# Supplementary Note: Substitutions in a Nanobody Directed at Uracil-DNA Glycosylase

## Target site and starting design

A single glutamate stands out in the targeted surface, because the charged residues around it, two arginines and a lysine, are all basic. The surface belongs to uracil-DNA glycosylase from a Chlorobiota bacterium, an enzyme family that removes uracil from DNA; the chain used may be one domain of the protein. The binder is a nanobody. All structures and binding effects described here were computed, not measured, and would need experimental confirmation.

Target sequence: MTGDNLNYCPKHKTCPLFQGEMLASKKAQEIYMRIYCTAGEKGRNRCKRFMLVKAGYSSPDDLMPNDERTLEQIIKEL

Starting binder sequence: EVQLVESGGGVVQPGGSLRLSCVASRISLDDSIIAWYRQTPGNQRDWLATIVGDDYPEYADSVKGRFTVSRDNAKNTVYLQMNSLRPEDTALYYCRDHLYDYWGQGTLVTVSS

Residues are numbered sequentially along each chain, not by an antibody scheme. The glutamate is target Glu68, in a loop. The basic residues are target Lys27, Arg34 and Arg46, on helices that also present Ala28, Ile31, Tyr32 and Ile35.

In the starting model, three binder regions shared the site. In CDR1, Asp31 formed a salt bridge with target Arg34, and Ile33 lay against target Ile31, Tyr32 and Ile35. In CDR2, Val52 covered target Ala28, Ile31 and Tyr32, Asp55 hydrogen-bonded to target Ser25, and Tyr56 rested on target Leu23 and Ala28. In CDR3, Arg96 paired with target Glu68, which framework residues Tyr37 and Trp47 also contacted. The backbones of His98 and Leu99 hydrogen-bonded to target Arg46. Below, "the baseline" is the best design so far, beginning with this one.

## Asp30 to Glu

Binder Asp30, in CDR1, lay at the edge of the site, with only light contact to target Lys27, Ile31 and Arg34. When Glu was introduced, the complex with the target was predicted to be tighter, and Glu30 entered the baseline. Glu30 kept the light contacts to Lys27 and Ile31, while neighboring Asp31 lost its salt bridge with Arg34. The substitution preserved the negative charge on a longer side chain, but the modelled contacts do not explain the gain.

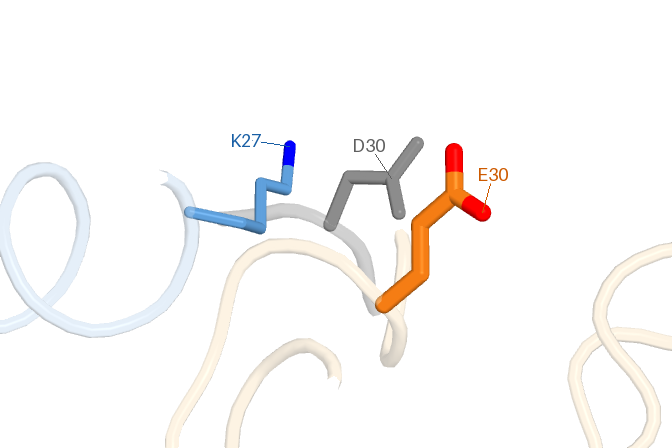
Close-up of Asp30 to Glu near target Lys27, with the old side chain in gray, the new one in orange and the target residue in blue. Only one of the repeated predictions is pictured each time, with dashes for its possible hydrogen bonds; the description keeps to bonds found in a majority of the models.

## Asp101 to Phe

Binder Asp101, in CDR3, made slight contact with target Arg46. The Phe variant showed a loss of predicted affinity, and the baseline was kept. Phe101 lay against Arg46, but the hydrogen bond from the His98 backbone to that arginine disappeared. Replacing an acid with a neutral aromatic beside a basic residue probably gave up favorable charge.

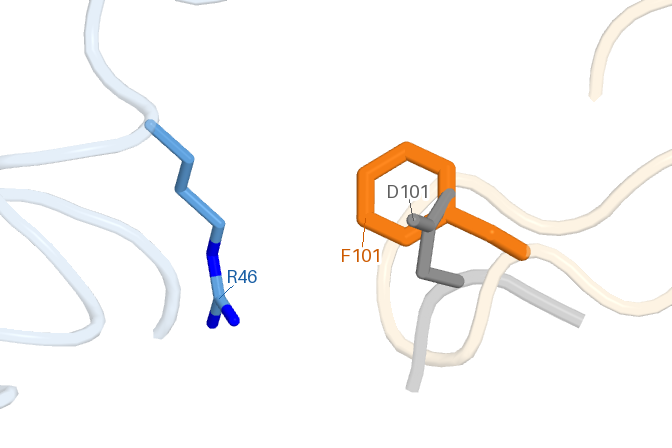
Close-up of Asp101 to Phe beside target Arg46.

## Val52 to Thr

Binder Val52, in CDR2, covered target Ala28, Ile31 and Tyr32. Predicted affinity for the Thr variant went down sharply, so Val52 stayed. The model did not settle on a reliable placement, leaving no new contacts to interpret. Thr is close to Val in size but carries a hydroxyl, which may suit this largely apolar patch poorly.

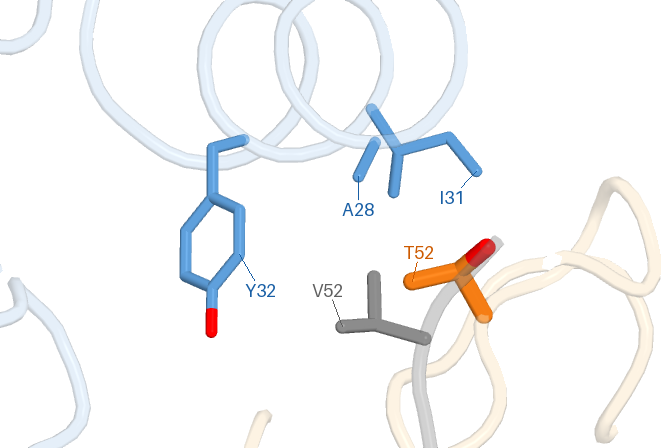
Close-up of Val52 to Thr near target Ala28, Ile31 and Tyr32.

## Ser32 to Ala

Binder Ser32, in CDR1, grazed target Ile31, Arg34 and Ile35. When Ala was introduced, the complex was predicted to be much weaker, and Ser32 was retained. No trustworthy bound arrangement emerged. The change removed little more than a hydroxyl, so a polar side chain may matter here, although the light contacts of Ser32 do not show why.

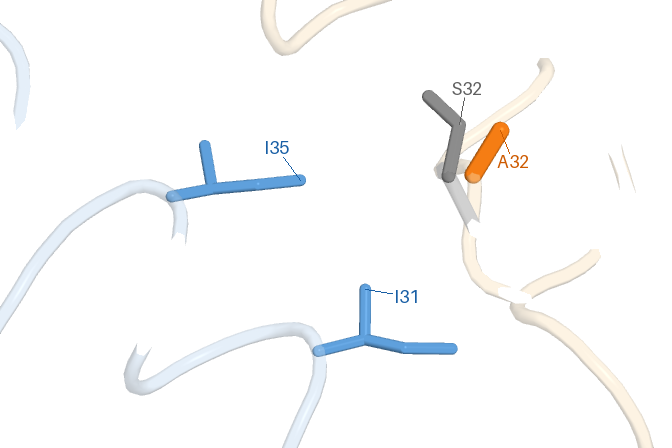
Close-up of Ser32 to Ala, laid onto the earlier design's pose, near target Ile31 and Ile35.

## Asp31 to Asn

In the baseline, binder Asp31 formed a salt bridge with target Lys27, and its backbone hydrogen-bonded to target Arg34. The Asn variant showed a large loss of predicted affinity and was not carried forward. Its position against the target could not be modelled with confidence. Asn is similar in size but neutral, so the lost charge opposite Lys27 probably contributed.

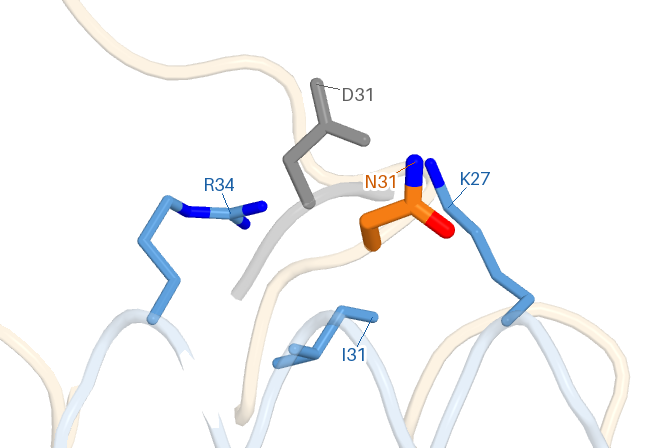
Close-up of Asp31 to Asn, laid onto the earlier design's pose, near target Lys27, Ile31 and Arg34.

## Gly53 to Asn

Binder Gly53, in CDR2, came close to target Lys27 and Ile31 without substantial contact. Predicted affinity for the Asn variant went down sharply, and Gly53 remained. The interface was not resolved well enough to list contacts. A polar side chain of this size may have been difficult to accommodate where there had been none.

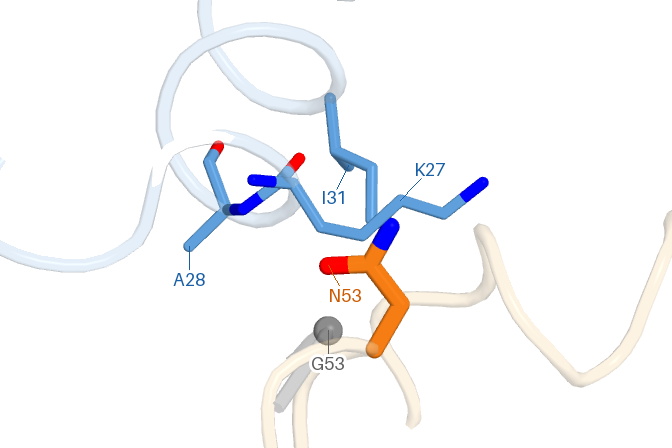
Close-up of Gly53 to Asn, laid onto the earlier design's pose, near target Lys27, Ala28 and Ile31.

## Asp101 to Trp

This design returned to binder Asp101 and its slight contact with target Arg46, now testing a larger aromatic. When Trp was introduced, the complex was predicted to be weaker, and Asp101 stayed. No dependable pose was available. As with Phe, the substitution removed an acid near Arg46 and added bulk; either could have contributed.

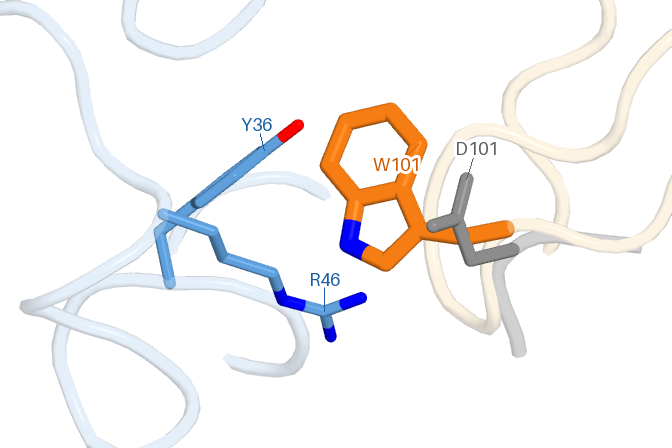
Close-up of Asp101 to Trp, laid onto the earlier design's pose, near target Tyr36 and Arg46.

## Asp31 to Phe

Here binder Asp31, with its salt bridge to target Lys27 and backbone hydrogen bond to target Arg34, was replaced by a large apolar residue. The Phe variant showed a large loss of predicted affinity, leaving the baseline unchanged. The computed placement was too uncertain to read. Phe cannot form a salt bridge with Lys27, which is the likeliest reason for the loss.

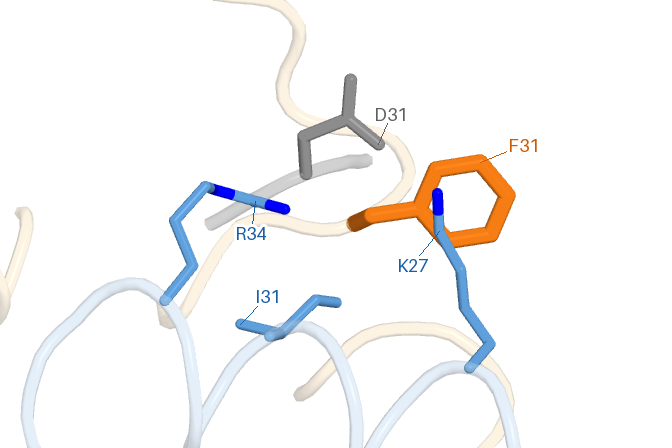
Close-up of Asp31 to Phe, laid onto the earlier design's pose, near target Lys27, Ile31 and Arg34.

## Ser32 to Asn

Binder Ser32 still made only light contact with target Ile31, Arg34 and Ile35. Predicted affinity for the Asn variant went up, and Asn32 joined Glu30 in the baseline. Asn32 itself only brushed Ile31 and Ile35. Elsewhere, His98 gained a hydrogen bond to target Tyr36, while Asp31 lost its backbone hydrogen bond to Arg34. Asn kept the position polar, which may have helped.

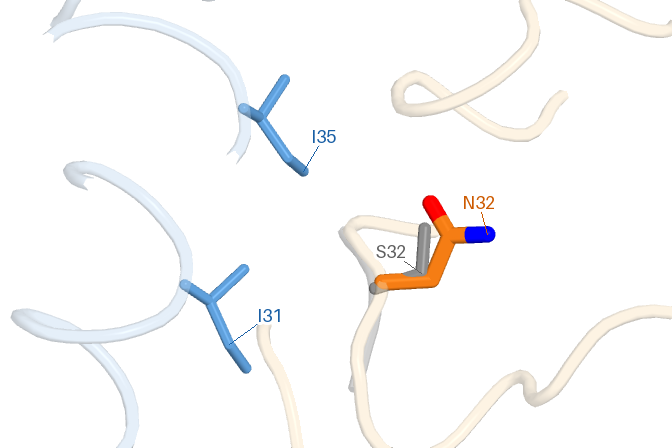
Close-up of Ser32 to Asn near target Ile31 and Ile35.

## Thr50 to Gly

Binder Thr50, in CDR2, touched target Asn66 lightly. When Gly was introduced, the complex was predicted to be weaker, and Thr50 was kept. Gly50 had no lasting target contact. Asp31 exchanged its salt bridge with Lys27 for one with Arg34, Tyr56 reached target Ser25, and Glu58 hydrogen-bonded to target Tyr32. These gains run against the outcome, so the contacts do not explain it.

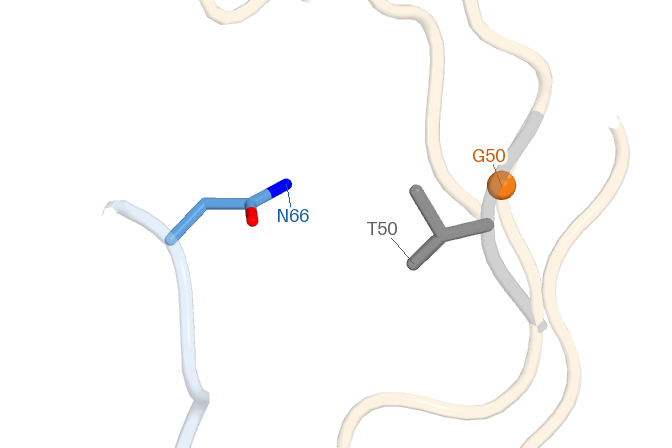
Close-up of Thr50 to Gly near target Asn66.

## Val52 to Leu

Binder Val52 continued to cover target Ala28, Ile31 and Tyr32. The Leu variant showed a loss of predicted affinity, and Val52 was retained. Leu52 still met Ala28 and Tyr32 but no longer Ile31. Leu is apolar like Val but larger, suggesting that size matters here as well as polarity.

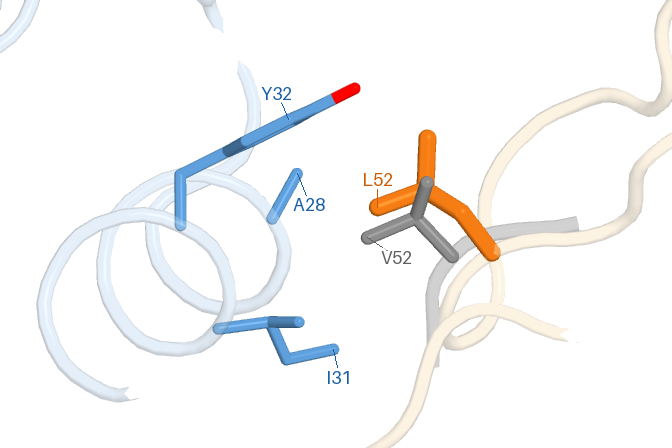
Close-up of Val52 to Leu near target Ala28, Ile31 and Tyr32.

## His98 to Tyr

Binder His98, in CDR3, hydrogen-bonded to target Tyr36 through its side chain and to target Arg46 through its backbone. Predicted affinity for the Tyr variant stayed about the same, and the baseline was left as it was. Tyr98 kept the backbone bond, lay against target Asn66 and hydrogen-bonded to Glu68. The bond to Tyr36 was gone, and Tyr37 no longer rested on Glu68. These exchanges may have roughly balanced.

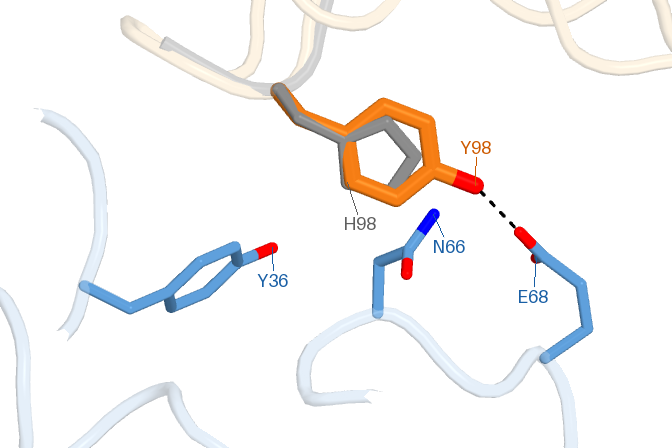
Close-up of His98 to Tyr near target Tyr36, Asn66 and Glu68.

## Asn32 to Ile

Binder Asn32 made light contact with target Ile31 and Ile35, two apolar residues. When Ile was introduced, the complex was predicted to be much weaker, and Asn32 stayed. No firm binding pose was obtained. Despite its apolar neighbors, the position seems to favor polarity, in keeping with the earlier results for Ala and Asn.

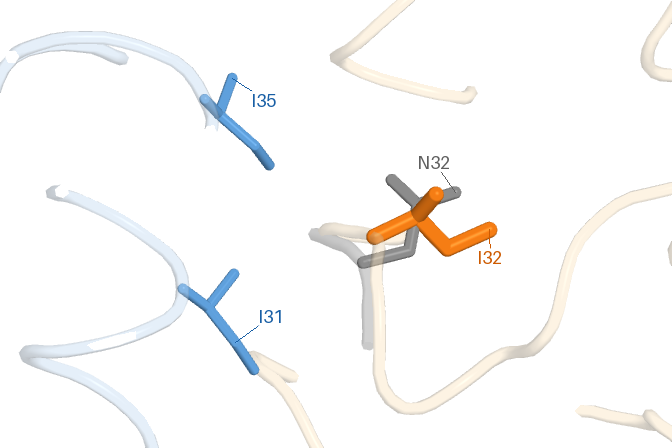
Close-up of Asn32 to Ile near target Ile31 and Ile35.

## Val52 to Met

Met offered a longer, flexible apolar side chain in place of binder Val52, which covered target Ala28, Ile31 and Tyr32. The Met variant showed a large loss of predicted affinity and was set aside. The model gave no clear bound position. The extra length probably fitted poorly, consistent with the Leu result.

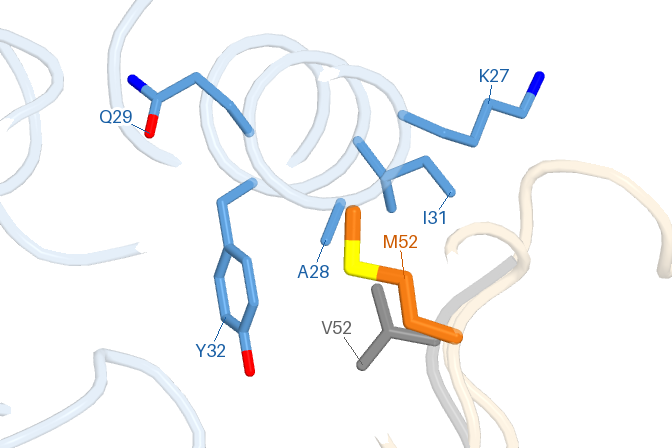
Close-up of Val52 to Met, laid onto the earlier design's pose, near target Lys27, Ala28, Gln29, Ile31 and Tyr32.

## Gly53 to Ala

Binder Gly53 made only marginal contact with target Ile31. Predicted affinity for the Ala variant went up, and Ala53 joined Glu30 and Asn32 in the baseline. Ala53 lay against target Lys27 and Ala28, and Tyr56 gained contact with target Tyr32. A single methyl group probably added apolar contact without the size or polarity of Asn.

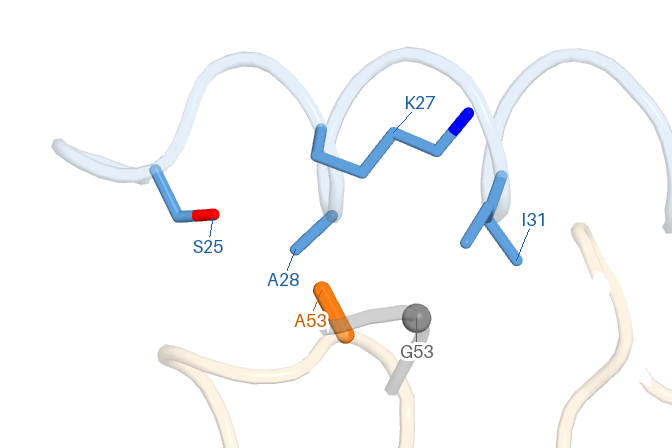
Close-up of Gly53 to Ala near target Ser25, Lys27, Ala28 and Ile31.

## Val52 to Leu, with Ala53 in place

The Leu substitution was repeated beside the new Ala53; Val52 still covered target Ala28, Ile31 and Tyr32. When Leu was introduced, the complex was predicted to be much weaker, and Val52 remained. This time no convincing pose was found. The larger side chain again appeared unsuitable, perhaps more so beside Ala53.

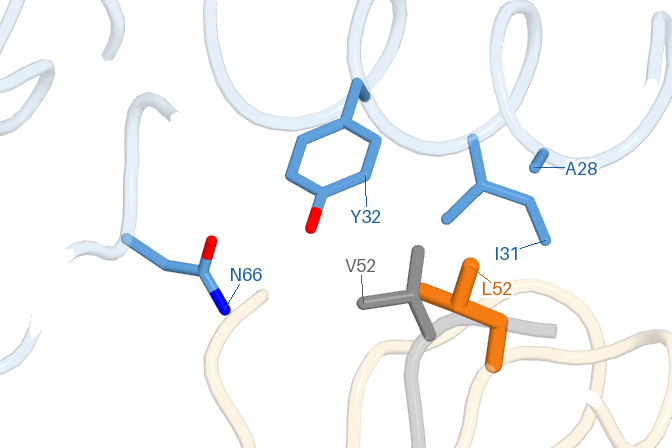
Close-up of Val52 to Leu in the Ala53 background, near target Ala28, Ile31, Tyr32 and Asn66.

## Tyr100 to Phe

Binder Tyr100, in CDR3, had no steady target contact. The Phe variant showed a loss of predicted affinity, and Tyr100 was kept. Phe100 made no steady contact either, but Tyr56 lost its contact with target Tyr32. The missing hydroxyl may act indirectly, though the model does not show how.

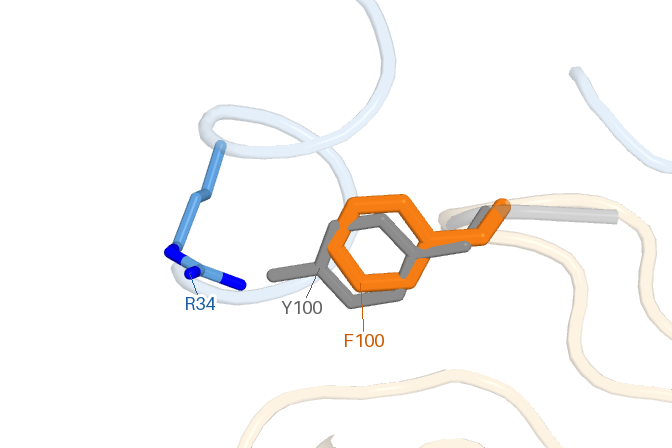
Close-up of Tyr100 to Phe, with target Arg34 shown.

## Asp31 to Tyr

Binder Asp31 held its salt bridge with target Lys27. Predicted affinity for the Tyr variant stayed about the same, so Asp31 was retained. Tyr31 hydrogen-bonded to Lys27 and lay against target Lys27, Glu30 and Arg34, while binder Glu30 formed a salt bridge with Lys27. These contacts may have offset the lost charge, which Asn and Phe had not done in earlier baselines.

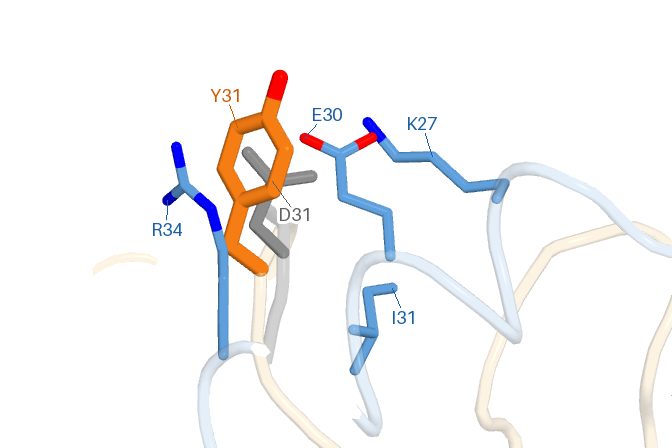
Close-up of Asp31 to Tyr near target Lys27, Glu30, Ile31 and Arg34.

## Final design

The best design carried Glu30, Asn32 and Ala53, with a large predicted improvement over the start. Its modelled interface was held with moderate confidence.

Final binder sequence: EVQLVESGGGVVQPGGSLRLSCVASRISLEDNIIAWYRQTPGNQRDWLATIVADDYPEYADSVKGRFTVSRDNAKNTVYLQMNSLRPEDTALYYCRDHLYDYWGQGTLVTVSS

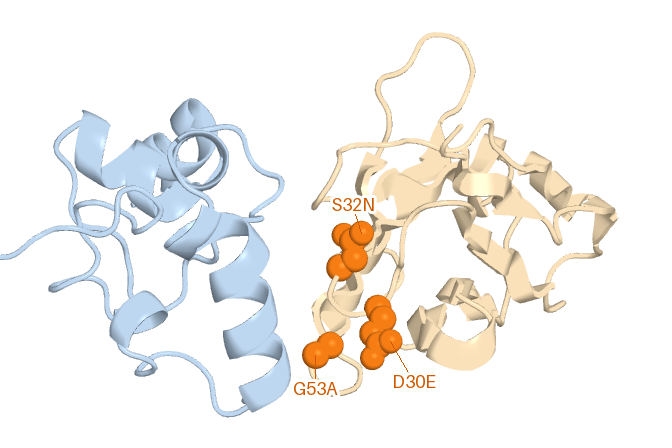
The whole final complex, with the target in pale blue, the binder in pale orange and the side chains that differ from the start as orange spheres.

## What this target wants from a binder

The predictions favor a compact apolar center flanked by polar and charged contacts. At binder position 52, Val was preferred over Thr, Leu and Met against target Ala28, Ile31 and Tyr32, so both added polarity and added length are best avoided. At position 53, Ala was favored over Gly, whereas Asn was strongly disfavored in an earlier baseline.

In CDR1, position 32 favored a polar residue: Asn improved on Ser, while Ala and Ile were poor. Position 31 favored Asp opposite target Lys27. Tyr was an equal alternative in the last baseline, so a negative charge there is not strictly required, but Asn and Phe fared badly. Glu was favored over Asp at position 30, for reasons the contacts leave open.

In CDR3, the predictions favored keeping Asp101 near target Arg46 over a large aromatic, and Tyr100 over Phe. Position 98 tolerated His or Tyr, both with a backbone hydrogen bond to Arg46. Thr50 was preferred over Gly, without a clear cause. Ile33, Tyr37, Trp47, Asp55, Tyr56 and Leu99 also carried the final modelled interface, but they were never varied, so their individual importance remains untested.